# Antibody Fv mutations against a bacterial transcriptional regulator

Target, a bacterial transcriptional regulator: MPVRNNLIGLLEKKGKSLYWLAQETGISYPTLHKISKNETDSIKFSILELICKVLECRLEEFLEIKE

Starting Fv, numbered sequentially along each chain: VH: QVQLVQSGAEVKKPGSSVKVSCKASGYTEDYQFHHWVRQAPGQGLEWMGVIFIEFGDTDYNQRFKGRVTITADESTSTAYMELSSLRSEDTAVYYCARLELRLEEGSYWGQGTLVTVSS VL: DIVMTQTPLSLSVTPGQPASISCRSSRSLENYFGNSYLHWYLQKPGQSPQLLIYKASNRAIGVPDRFSGSGSGTDFTLKISRVEAEDVGVYYCSQSAGGFPTFGQGTKLEIK

Folding the sequences together gives this model.
């Protein structure tokens, strides 16, 4: 996939877990697990907004186009 | 309905390891967190770690870093907590629990497993 | 770690009288949605803990309405409007806001 996310890297920088993020955002743990593994080919804008707001990061810190 | 049943009490020598099991039975959701919490005699509750059974994802209290390993067998709905390099201070009742994201469904605790560490 | 401090550490209450327990956290337990991730448990003698109140003020299934929770941010209170003999045990506040749960020291409730 040319588009990848850095969810795990951002969580590590914040000293937080996927478990914490699921509680903080209300997003289901299986959904966050798939995102963290880069196993999805799409992410709803509402989920993108919520993750970036909760992690206090810019969209380009979360997503990138990569080779 | 939902029950968490733990393995029996154990007596261990300092320096050894203990592995406590926690089997879920009854109604279970598609995805489940198993927390481990201990309680030394006359003391309060101390969180040790958690596993998401379906994926095997874990998170640990840094206080126990390197000594605690939590595993699971999804096919039997059983979680395991192994604590190594036991000390007398590890004498406690060890609980498994579901302290969930969806707390409106409640929380469930095992009956507790007494681990005694003595020479 | 988010430190949870309970007061008092013990209570002795005449049956039928009210009881009140305070819990303070070292930082806000409020999440993005404004919910306070503060929970109350009761551990009756010889038993495992059981959930009483979740997210500061919501009673868990099966919990009598004489139990109520209130508070937000860093300051929380559990109230029992009329203490009964079955309420004896140790009450713990717990937080799930800070990456992993932590618990208060416990408040032992006894009947006079």
């Amino acid at each position: 996939m040319p588009v990848r996310n850095n969810l795990i890297g951002l969580l590590e920088k914040k000293g937080k877990s996927l478990y914490w993020l699921a509680q903080e955002t209300g997003i289901s743990y299986p959904t966050l697990h798939k995102i963290s593994k880069n196993e999805t080919d799409s992410i709803k804008f509402s989920i993108l907004e919520l993750i970036c707001k909760v992690l206090e990061c810019r969209l380009e810190e979360f997503l990138e186009i990569k080779e | 309905q939902v029950q968490l049943v733990q393995s029996g009490a154990e007596v261990k020598k300092p320096g050894s390891s203990v592995k406590v099991s926690c089997k879920a039975s009854g109604y279970t959701e598609d995805y489940q967190f198993h927390h481990w919490v201990r309680q030394a005699p006359g003391q309060g509750l101390e969180w040790m770690g958690v596993i998401f059974i379906e994926f095997g994802d874990t998170d640990y209290n840094q206080r126990f870093k390197g000594r605690v390993t939590i595993t699971a067998d999804e096919s039997t709905s059983t979680a395991y907590m192994e604590l190594s390099s036991l000390r007398s201070e590890d004498t406690a009742v060890y609980y498994c629990a579901r302290l969930e994201l969806r707390l409106e469904e409640g929380s469930y605790w095992g009956q507790g497993t007494l681990v005694t560490v003595s020479s | 770690d988010i430190v949870m401090t309970q007061t008092p550490l013990s209570l002795s209450v005449t049956p039928g009288q009210p009881a009140s327990i305070s819990c303070r956290s070292s930082r806000s337990l409020e999440n993005y949605f404004g919910n306070s991730y503060l929970h109350w448990y009761l551990q009756k003698p010889g038993q495992s803990p059981q959930l009483l109140i979740y997210k500061a003020s919501n009673r868990a299934i099966g919990v009598p309405d004489r139990f109520s929770g209130s508070g937000s941010g860093t300051d929380f209170t559990l109230k029992i409007s009329r203490v009964e003999a079955e309420d004896v045990g140790v009450y713990y506040c717990s937080q799930s806001a800070g990456g992993f749960p932590t618990f208060g020291q416990g408040t032992k409730l006894e009947i006079k």

All structures and binding outcomes here were computed predictions, and none was checked by experiment.

## The aromatic residues of CDR-H1, CDR-H2 and CDR-L1

Design 1 combined VH Phe33Trp in CDR-H1 with VL Tyr32Trp in CDR-L1. The phenylalanine had rested against target Tyr19 and Tyr29, while the tyrosine had touched target Leu50, Lys53 and Val54 and made a backbone hydrogen bond to Glu24. Once both mutations were made, the Fv was predicted to grip about as tightly as the starting design, which remained the current lead. The tryptophans kept all these contacts except target Leu50, so larger rings seemed to add little.

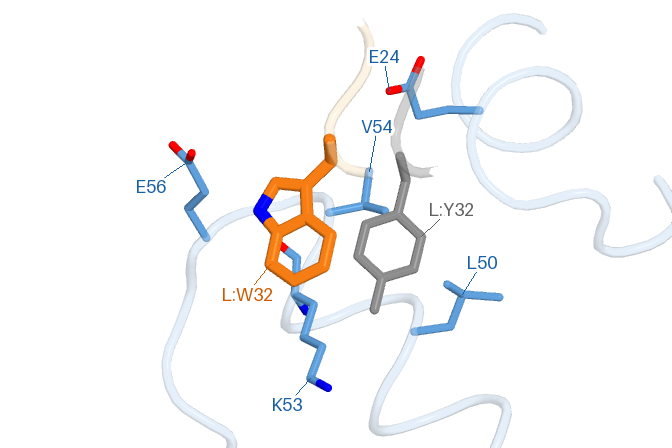
VL Tyr32Trp beside target Glu24, Leu50, Lys53 and Val54, with the old side chain gray, the new one orange and target residues blue. These views use one predicted model apiece and draw its polar contacts as dashes; the text goes by what most predictions agree on, which may be fewer bonds.

Design 2, VL Tyr32Phe, removed the hydroxyl from the same ring beside target Leu50, Lys53 and Val54. As a variant of the current lead, it was modelled as an equally effective binder and was not kept. The phenylalanine retained the backbone hydrogen bond and traded packing on target Leu50 for Glu24, suggesting that the hydroxyl was dispensable.

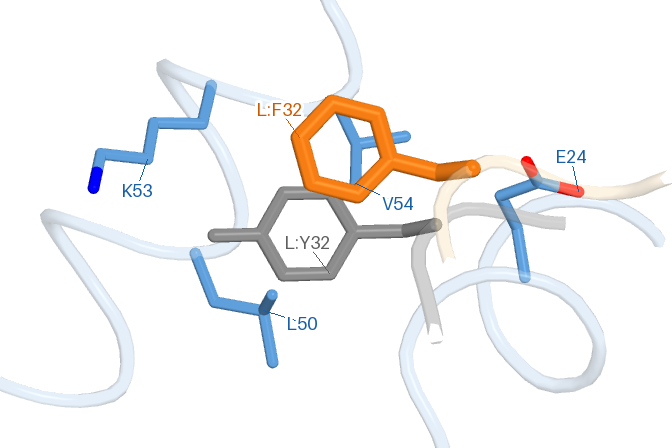
VL Tyr32Phe with target Glu24, Leu50, Lys53 and Val54.

Design 3 paired VH Tyr31Val in CDR-H1 with VH Phe52Met in CDR-H2. Both old rings had touched target Pro30, and the phenylalanine also met Tyr29. The mutations were predicted to leave binding about equally potent, and the current lead stayed. The valine still reached target Pro30, the methionine touched only Tyr29, and VH Asp57 stopped packing against that tyrosine. Neither binder ring appeared essential.

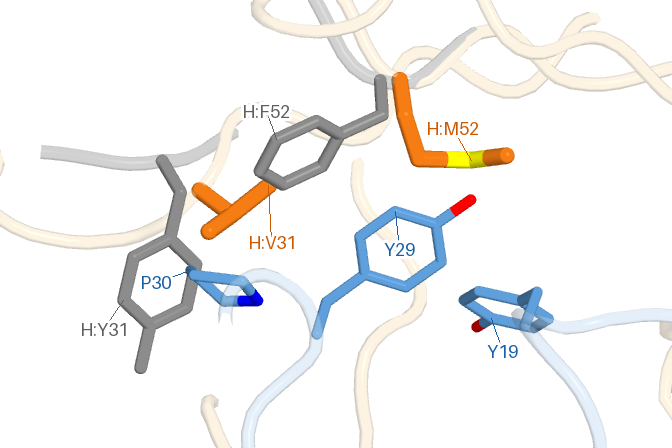
VH Phe52Met and Tyr31Val with target Tyr19, Tyr29 and Pro30.

Design 4 combined VH Phe52Ile with VL Phe33Thr in CDR-L1. The VH ring had lain against target Tyr29 and Pro30, the VL ring against target Thr25 and Leu50. In this variant, predicted recognition was better, and it became the current lead.

The isoleucine kept target Tyr29, the threonine made no stable contact, and the Fv shifted. VH Val50 and Asp59 now met target Tyr19, with the aspartate also touching Ser17. Hydrogen bonds from VH His35 to target Tyr19 and from the VL Tyr32 backbone to target Glu24 were lost, as was contact between VH Phe55 and target Pro30. Smaller, branched side chains may have let the Fv settle more favorably, although neither mutation was tested alone.

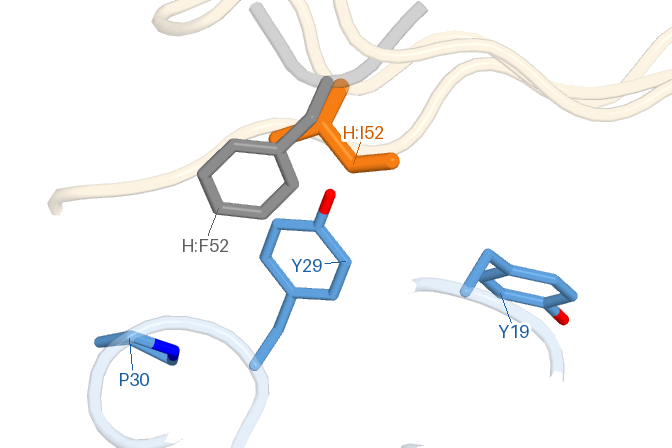
VH Phe52Ile with target Tyr19, Tyr29 and Pro30.

## CDR-H2 and CDR-L3

Design 5, VH Asp57Lys, reversed the charge of a CDR-H2 residue that had hydrogen-bonded to target Tyr29 and His33 and packed against Tyr29. The predicted outcome was a loss of affinity, and the mutation was dropped. Lysine preserved the packing but neither bond, probably because its amine could not replace the short carboxylate as a hydrogen-bond acceptor.

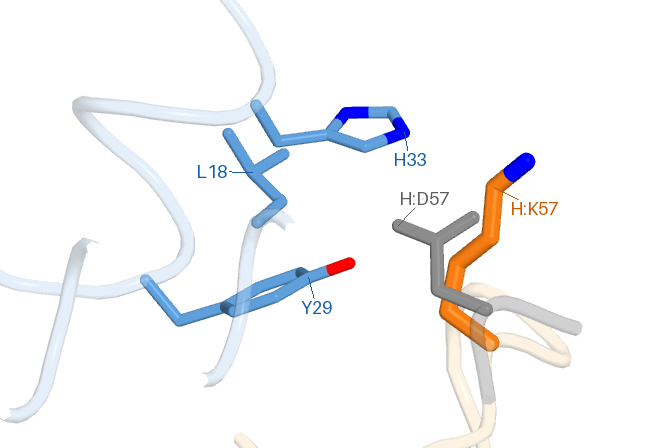
VH Asp57Lys with target Leu18, Tyr29 and His33.

Design 6 introduced VL Ser96Thr and Gly98Asp into CDR-L3. The serine had only grazed target Gln23, and the glycine Gln23 and Glu24. With both mutations made, the Fv was expected to hold the target more loosely than the current lead did. The threonine made a backbone hydrogen bond to target Gln23, and the aspartate brushed Lys16 and Trp20. The pose moved: target Tyr19 gained a hydrogen bond from VH Glu100 but lost packing from VH His35 and Val50, and the bond between VH Asp59 and target Ser17 broke. These disturbances may have outweighed the gains.

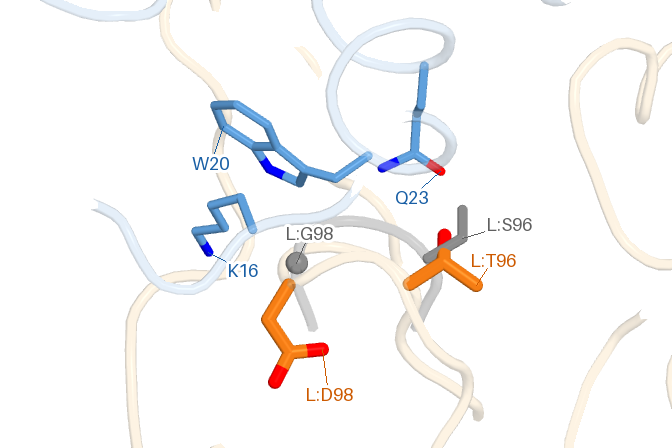
VL Gly98Asp and Ser96Thr with target Lys16, Trp20 and Gln23, the old binder overlaid on the new pose.

Design 7 paired VL Gly98Asp with VH Phe55Tyr in CDR-H2. The glycine had skimmed target Gln23 and Glu24, and the phenylalanine had leaned on target Tyr29 and His33. This variant was modelled as a weaker binder than the current lead and was set aside. The tyrosine kept both ring contacts, and the aspartate formed a salt bridge with target Lys16. However, target Glu24 lost its salt bridge with VL Arg27 and its hydrogen bond from the VL Gly99 backbone, plausibly a poor exchange.

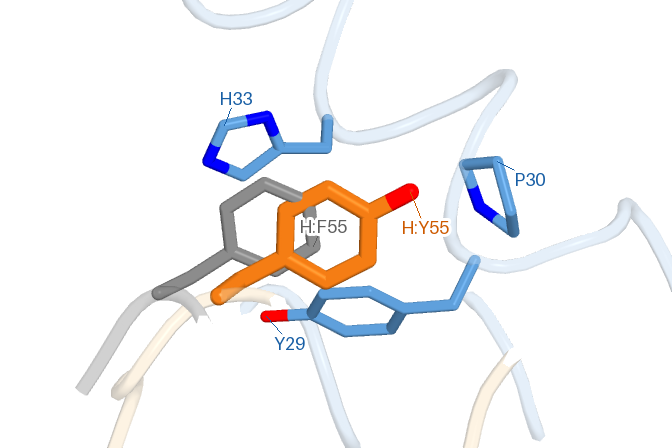
VH Phe55Tyr with target Tyr29, Pro30 and His33.

## CDR-H3 and the VL loops

Design 8, VL Phe100Ala, removed a CDR-L3 ring that had scarcely reached target Tyr19. It was predicted to leave the Fv about as potent a binder as the current lead and was not carried forward. Alanine made no lasting contact, so the ring had probably contributed little.

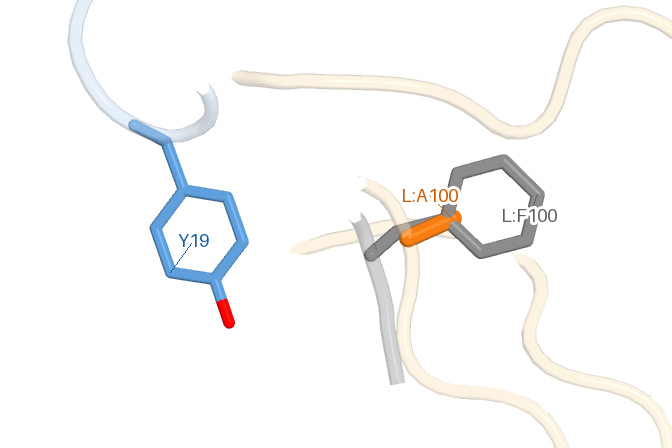
VL Phe100Ala with target Tyr19.

Design 9 made VH Leu101Phe in CDR-H3. The leucine had touched target Tyr19, Ala22 and Gln23 in the starting design but had no stable contact in the current lead. Computed recognition improved in this variant, which became the current lead. Phenylalanine made no stable contact either, so the contacts did not explain the gain.

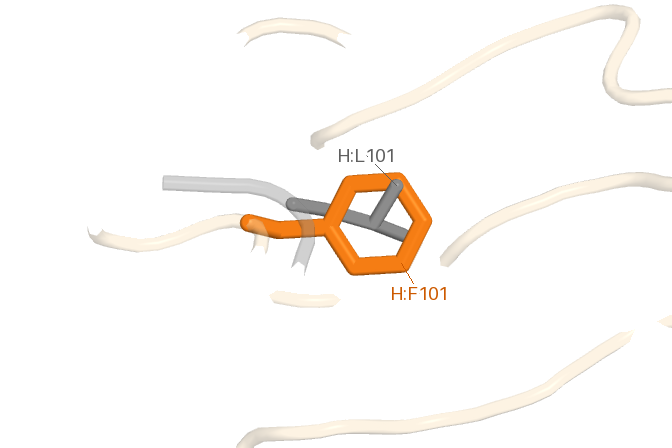
VH Leu101Phe, with no target residue near enough to be drawn.

Design 10 combined VL Tyr32Gln and Gly99Ala. The tyrosine by now sat against target Thr25 and Leu50, and the CDR-L3 glycine made a backbone hydrogen bond to target Glu24. The prediction was a large loss of affinity, and both were discarded. Glutamine only brushed target Glu24, Leu50 and Val54, alanine met target Trp20 in place of the hydrogen bond, and VH Asp59 left target Tyr19. Losing the aromatic packing, the flexible glycine or both could have been responsible.

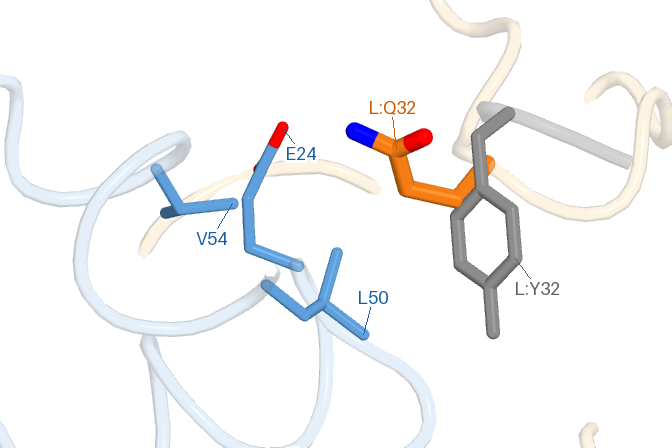
VL Tyr32Gln with target Glu24, Leu50 and Val54, the old binder overlaid on the new pose.

Design 11, VL Gly98Asn, placed a neutral amide where glycine had lightly touched target Gln23 and Glu24. Once it was made, the predicted grip was looser, and the current lead stayed. Asparagine packed against target Glu24, so closer contact did not help. The loop may have needed glycine's small size or backbone freedom.

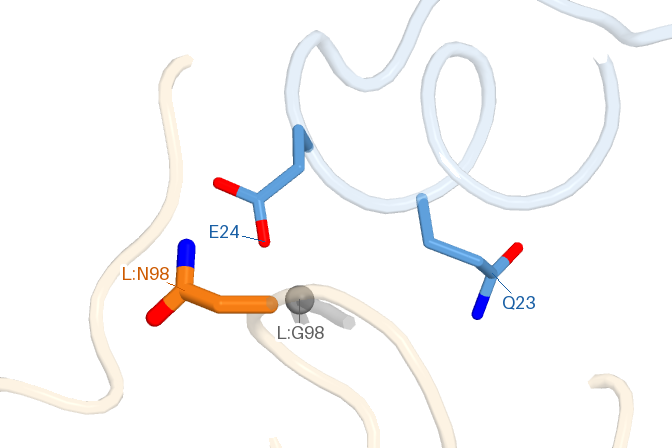
VL Gly98Asn with target Gln23 and Glu24.

## Around target Tyr29, Tyr19 and Glu24

Design 12 combined VH Tyr31Leu and Phe55Tyr. The old tyrosine had touched target Pro30, and the phenylalanine target Tyr29 and His33. The pair was predicted to render the Fv a more potent binder, and this design became the current lead. Leucine reached both target Tyr29 and Pro30, while the new tyrosine kept its predecessor's partners. Fuller hydrophobic coverage of target Tyr29 was a plausible reason, but neither mutation was isolated.

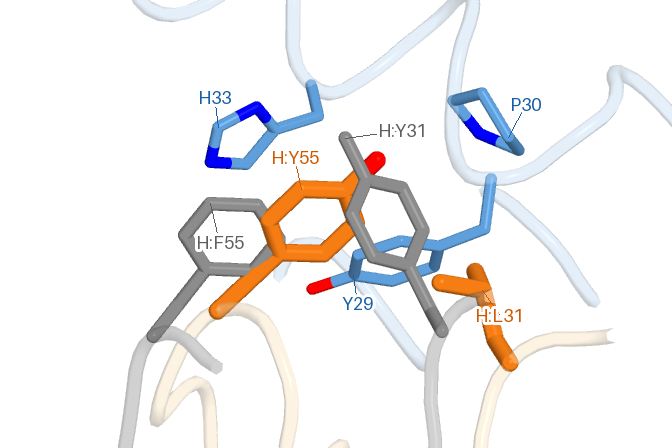
VH Phe55Tyr and Tyr31Leu with target Tyr29, Pro30 and His33.

Design 13 tested VL Gly98Asp alone, again replacing the glycine that grazed target Gln23 and Glu24. Predicted recognition was far poorer than with the current lead. The salt bridge to target Lys16 returned and VH Glu100 hydrogen-bonded to target Tyr19, but VL Arg27 lost target Glu24 and VH Asp59 lost target Tyr19. The aspartate alone was thus enough to do harm, probably by unsettling contacts in both chains.

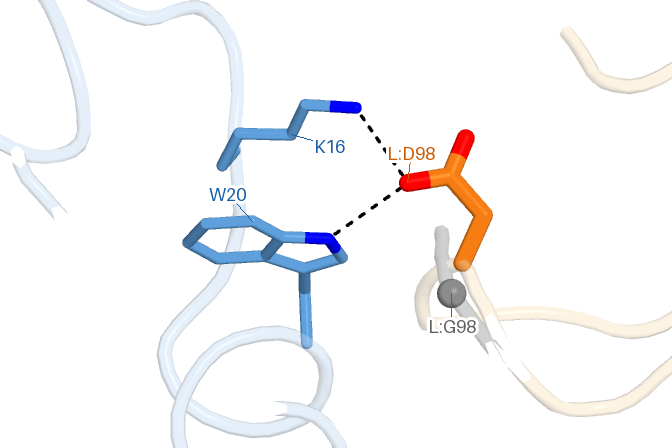
VL Gly98Asp with target Lys16 and Trp20, the old binder overlaid on the new pose.

Design 14 applied VL Ser96Thr and Gly98Asp to the current lead, where both old residues skimmed target Gln23 and the glycine also Glu24. The computed outcome was a large drop in affinity, and neither was kept. The threonine backbone and VL Asn31 gained hydrogen bonds to target Gln23, while the aspartate merely brushed target Lys16 and Trp20. The losses of design 13 recurred, and VH Arg102 lost its bond to the target Gln23 backbone. The new bonds apparently could not compensate.

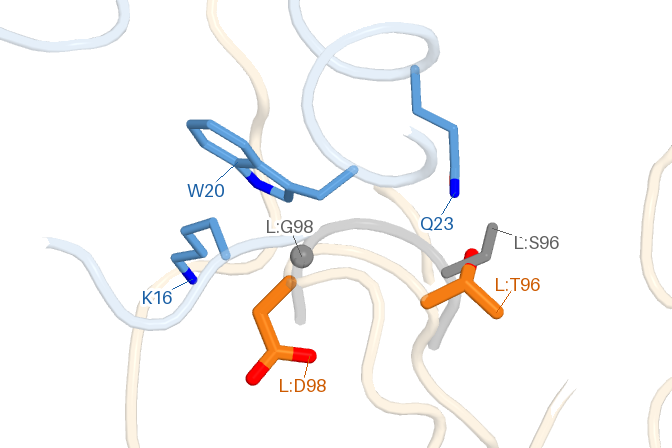
VL Gly98Asp and Ser96Thr near target Lys16, Trp20 and Gln23, the old binder overlaid on the new pose.

Design 15 paired VH Phe33Met with VL Phe100Leu. The VH ring had packed against target Tyr19 and Tyr29, and the VL ring had just reached Tyr19. With these mutations, the Fv was expected to grip less tightly, and the current lead stayed. Methionine touched both target tyrosines, and leucine packed against Tyr19. Since tryptophan at VH 33 and alanine at VL 100 had been tolerated earlier, losing the flat VH ring was the likelier cause, though an unproven one.

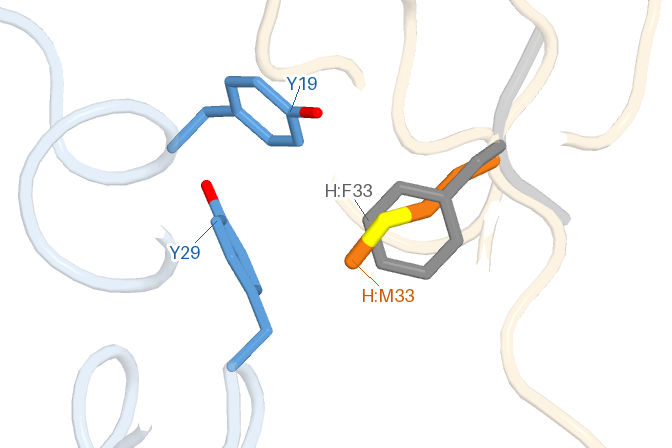
VH Phe33Met with target Tyr19 and Tyr29.

Design 16 combined VL Thr33Ile in CDR-L1 with VL Ala97Val in CDR-L3. The threonine had lacked any stable contact, and the alanine had grazed target Gln23. This variant was modelled as a much weaker binder than the current lead. Isoleucine found no steady partner, valine only brushed target Gln23 and Glu24, and VH Arg102 lost its bond to the target Gln23 backbone. Added bulk at either site may have disturbed the neighboring loops.

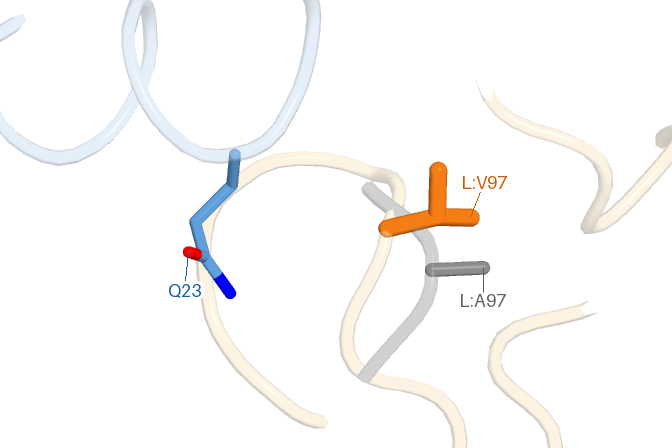
VL Ala97Val with target Gln23.

## The whole interface

Design 12 was the best overall, with far better predicted binding than the start and a confidently modelled interface. It carried VH Tyr31Leu, Phe52Ile, Phe55Tyr and Leu101Phe, together with VL Phe33Thr.

Its sequence: VH: QVQLVQSGAEVKKPGSSVKVSCKASGYTEDLQFHHWVRQAPGQGLEWMGVIIIEYGDTDYNQRFKGRVTITADESTSTAYMELSSLRSEDTAVYYCARLEFRLEEGSYWGQGTLVTVSS VL: DIVMTQTPLSLSVTPGQPASISCRSSRSLENYTGNSYLHWYLQKPGQSPQLLIYKASNRAIGVPDRFSGSGSGTDFTLKISRVEAEDVGVYYCSQSAGGFPTFGQGTKLEIK

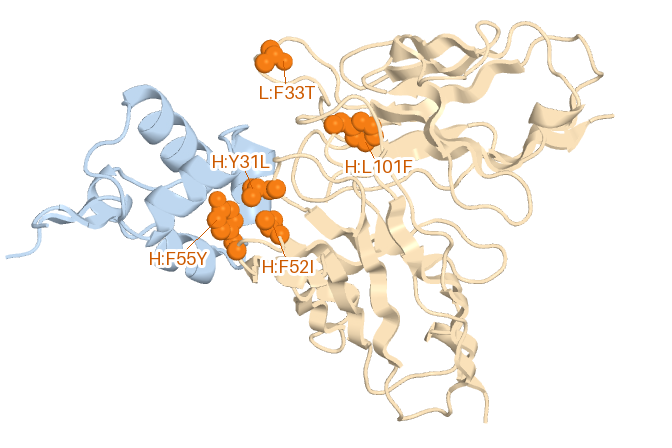
The final complex, with the target pale blue, the binder pale orange and side chains that differ from the start as orange spheres.

The predictions favored a largely hydrophobic VH surface around target Tyr19, Tyr29 and Pro30. It combined aromatic rings at VH 33 and 55 with branched aliphatic residues at VH 31 and 52, supported by VH His35 and Val50. Phenylalanine was also preferred at VH 101, for no visible reason.

Polar contacts bordered this surface: VH Asp57 with target Tyr29, VH Asp59 with target Ser17, VH Arg102 with the target Gln23 backbone, and VL Arg27 and the VL Gly99 backbone with target Glu24.

The predictions argued most directly for keeping aspartate over lysine at VH 57, and glycine over aspartate or asparagine at VL 98. Paired mutations suggested, less firmly, keeping rings at VH 33 and VL 32 and small residues at VL 33, 97 and 99. They disfavored adding bulk to CDR-L3, even when it brought a new salt bridge or hydrogen bond.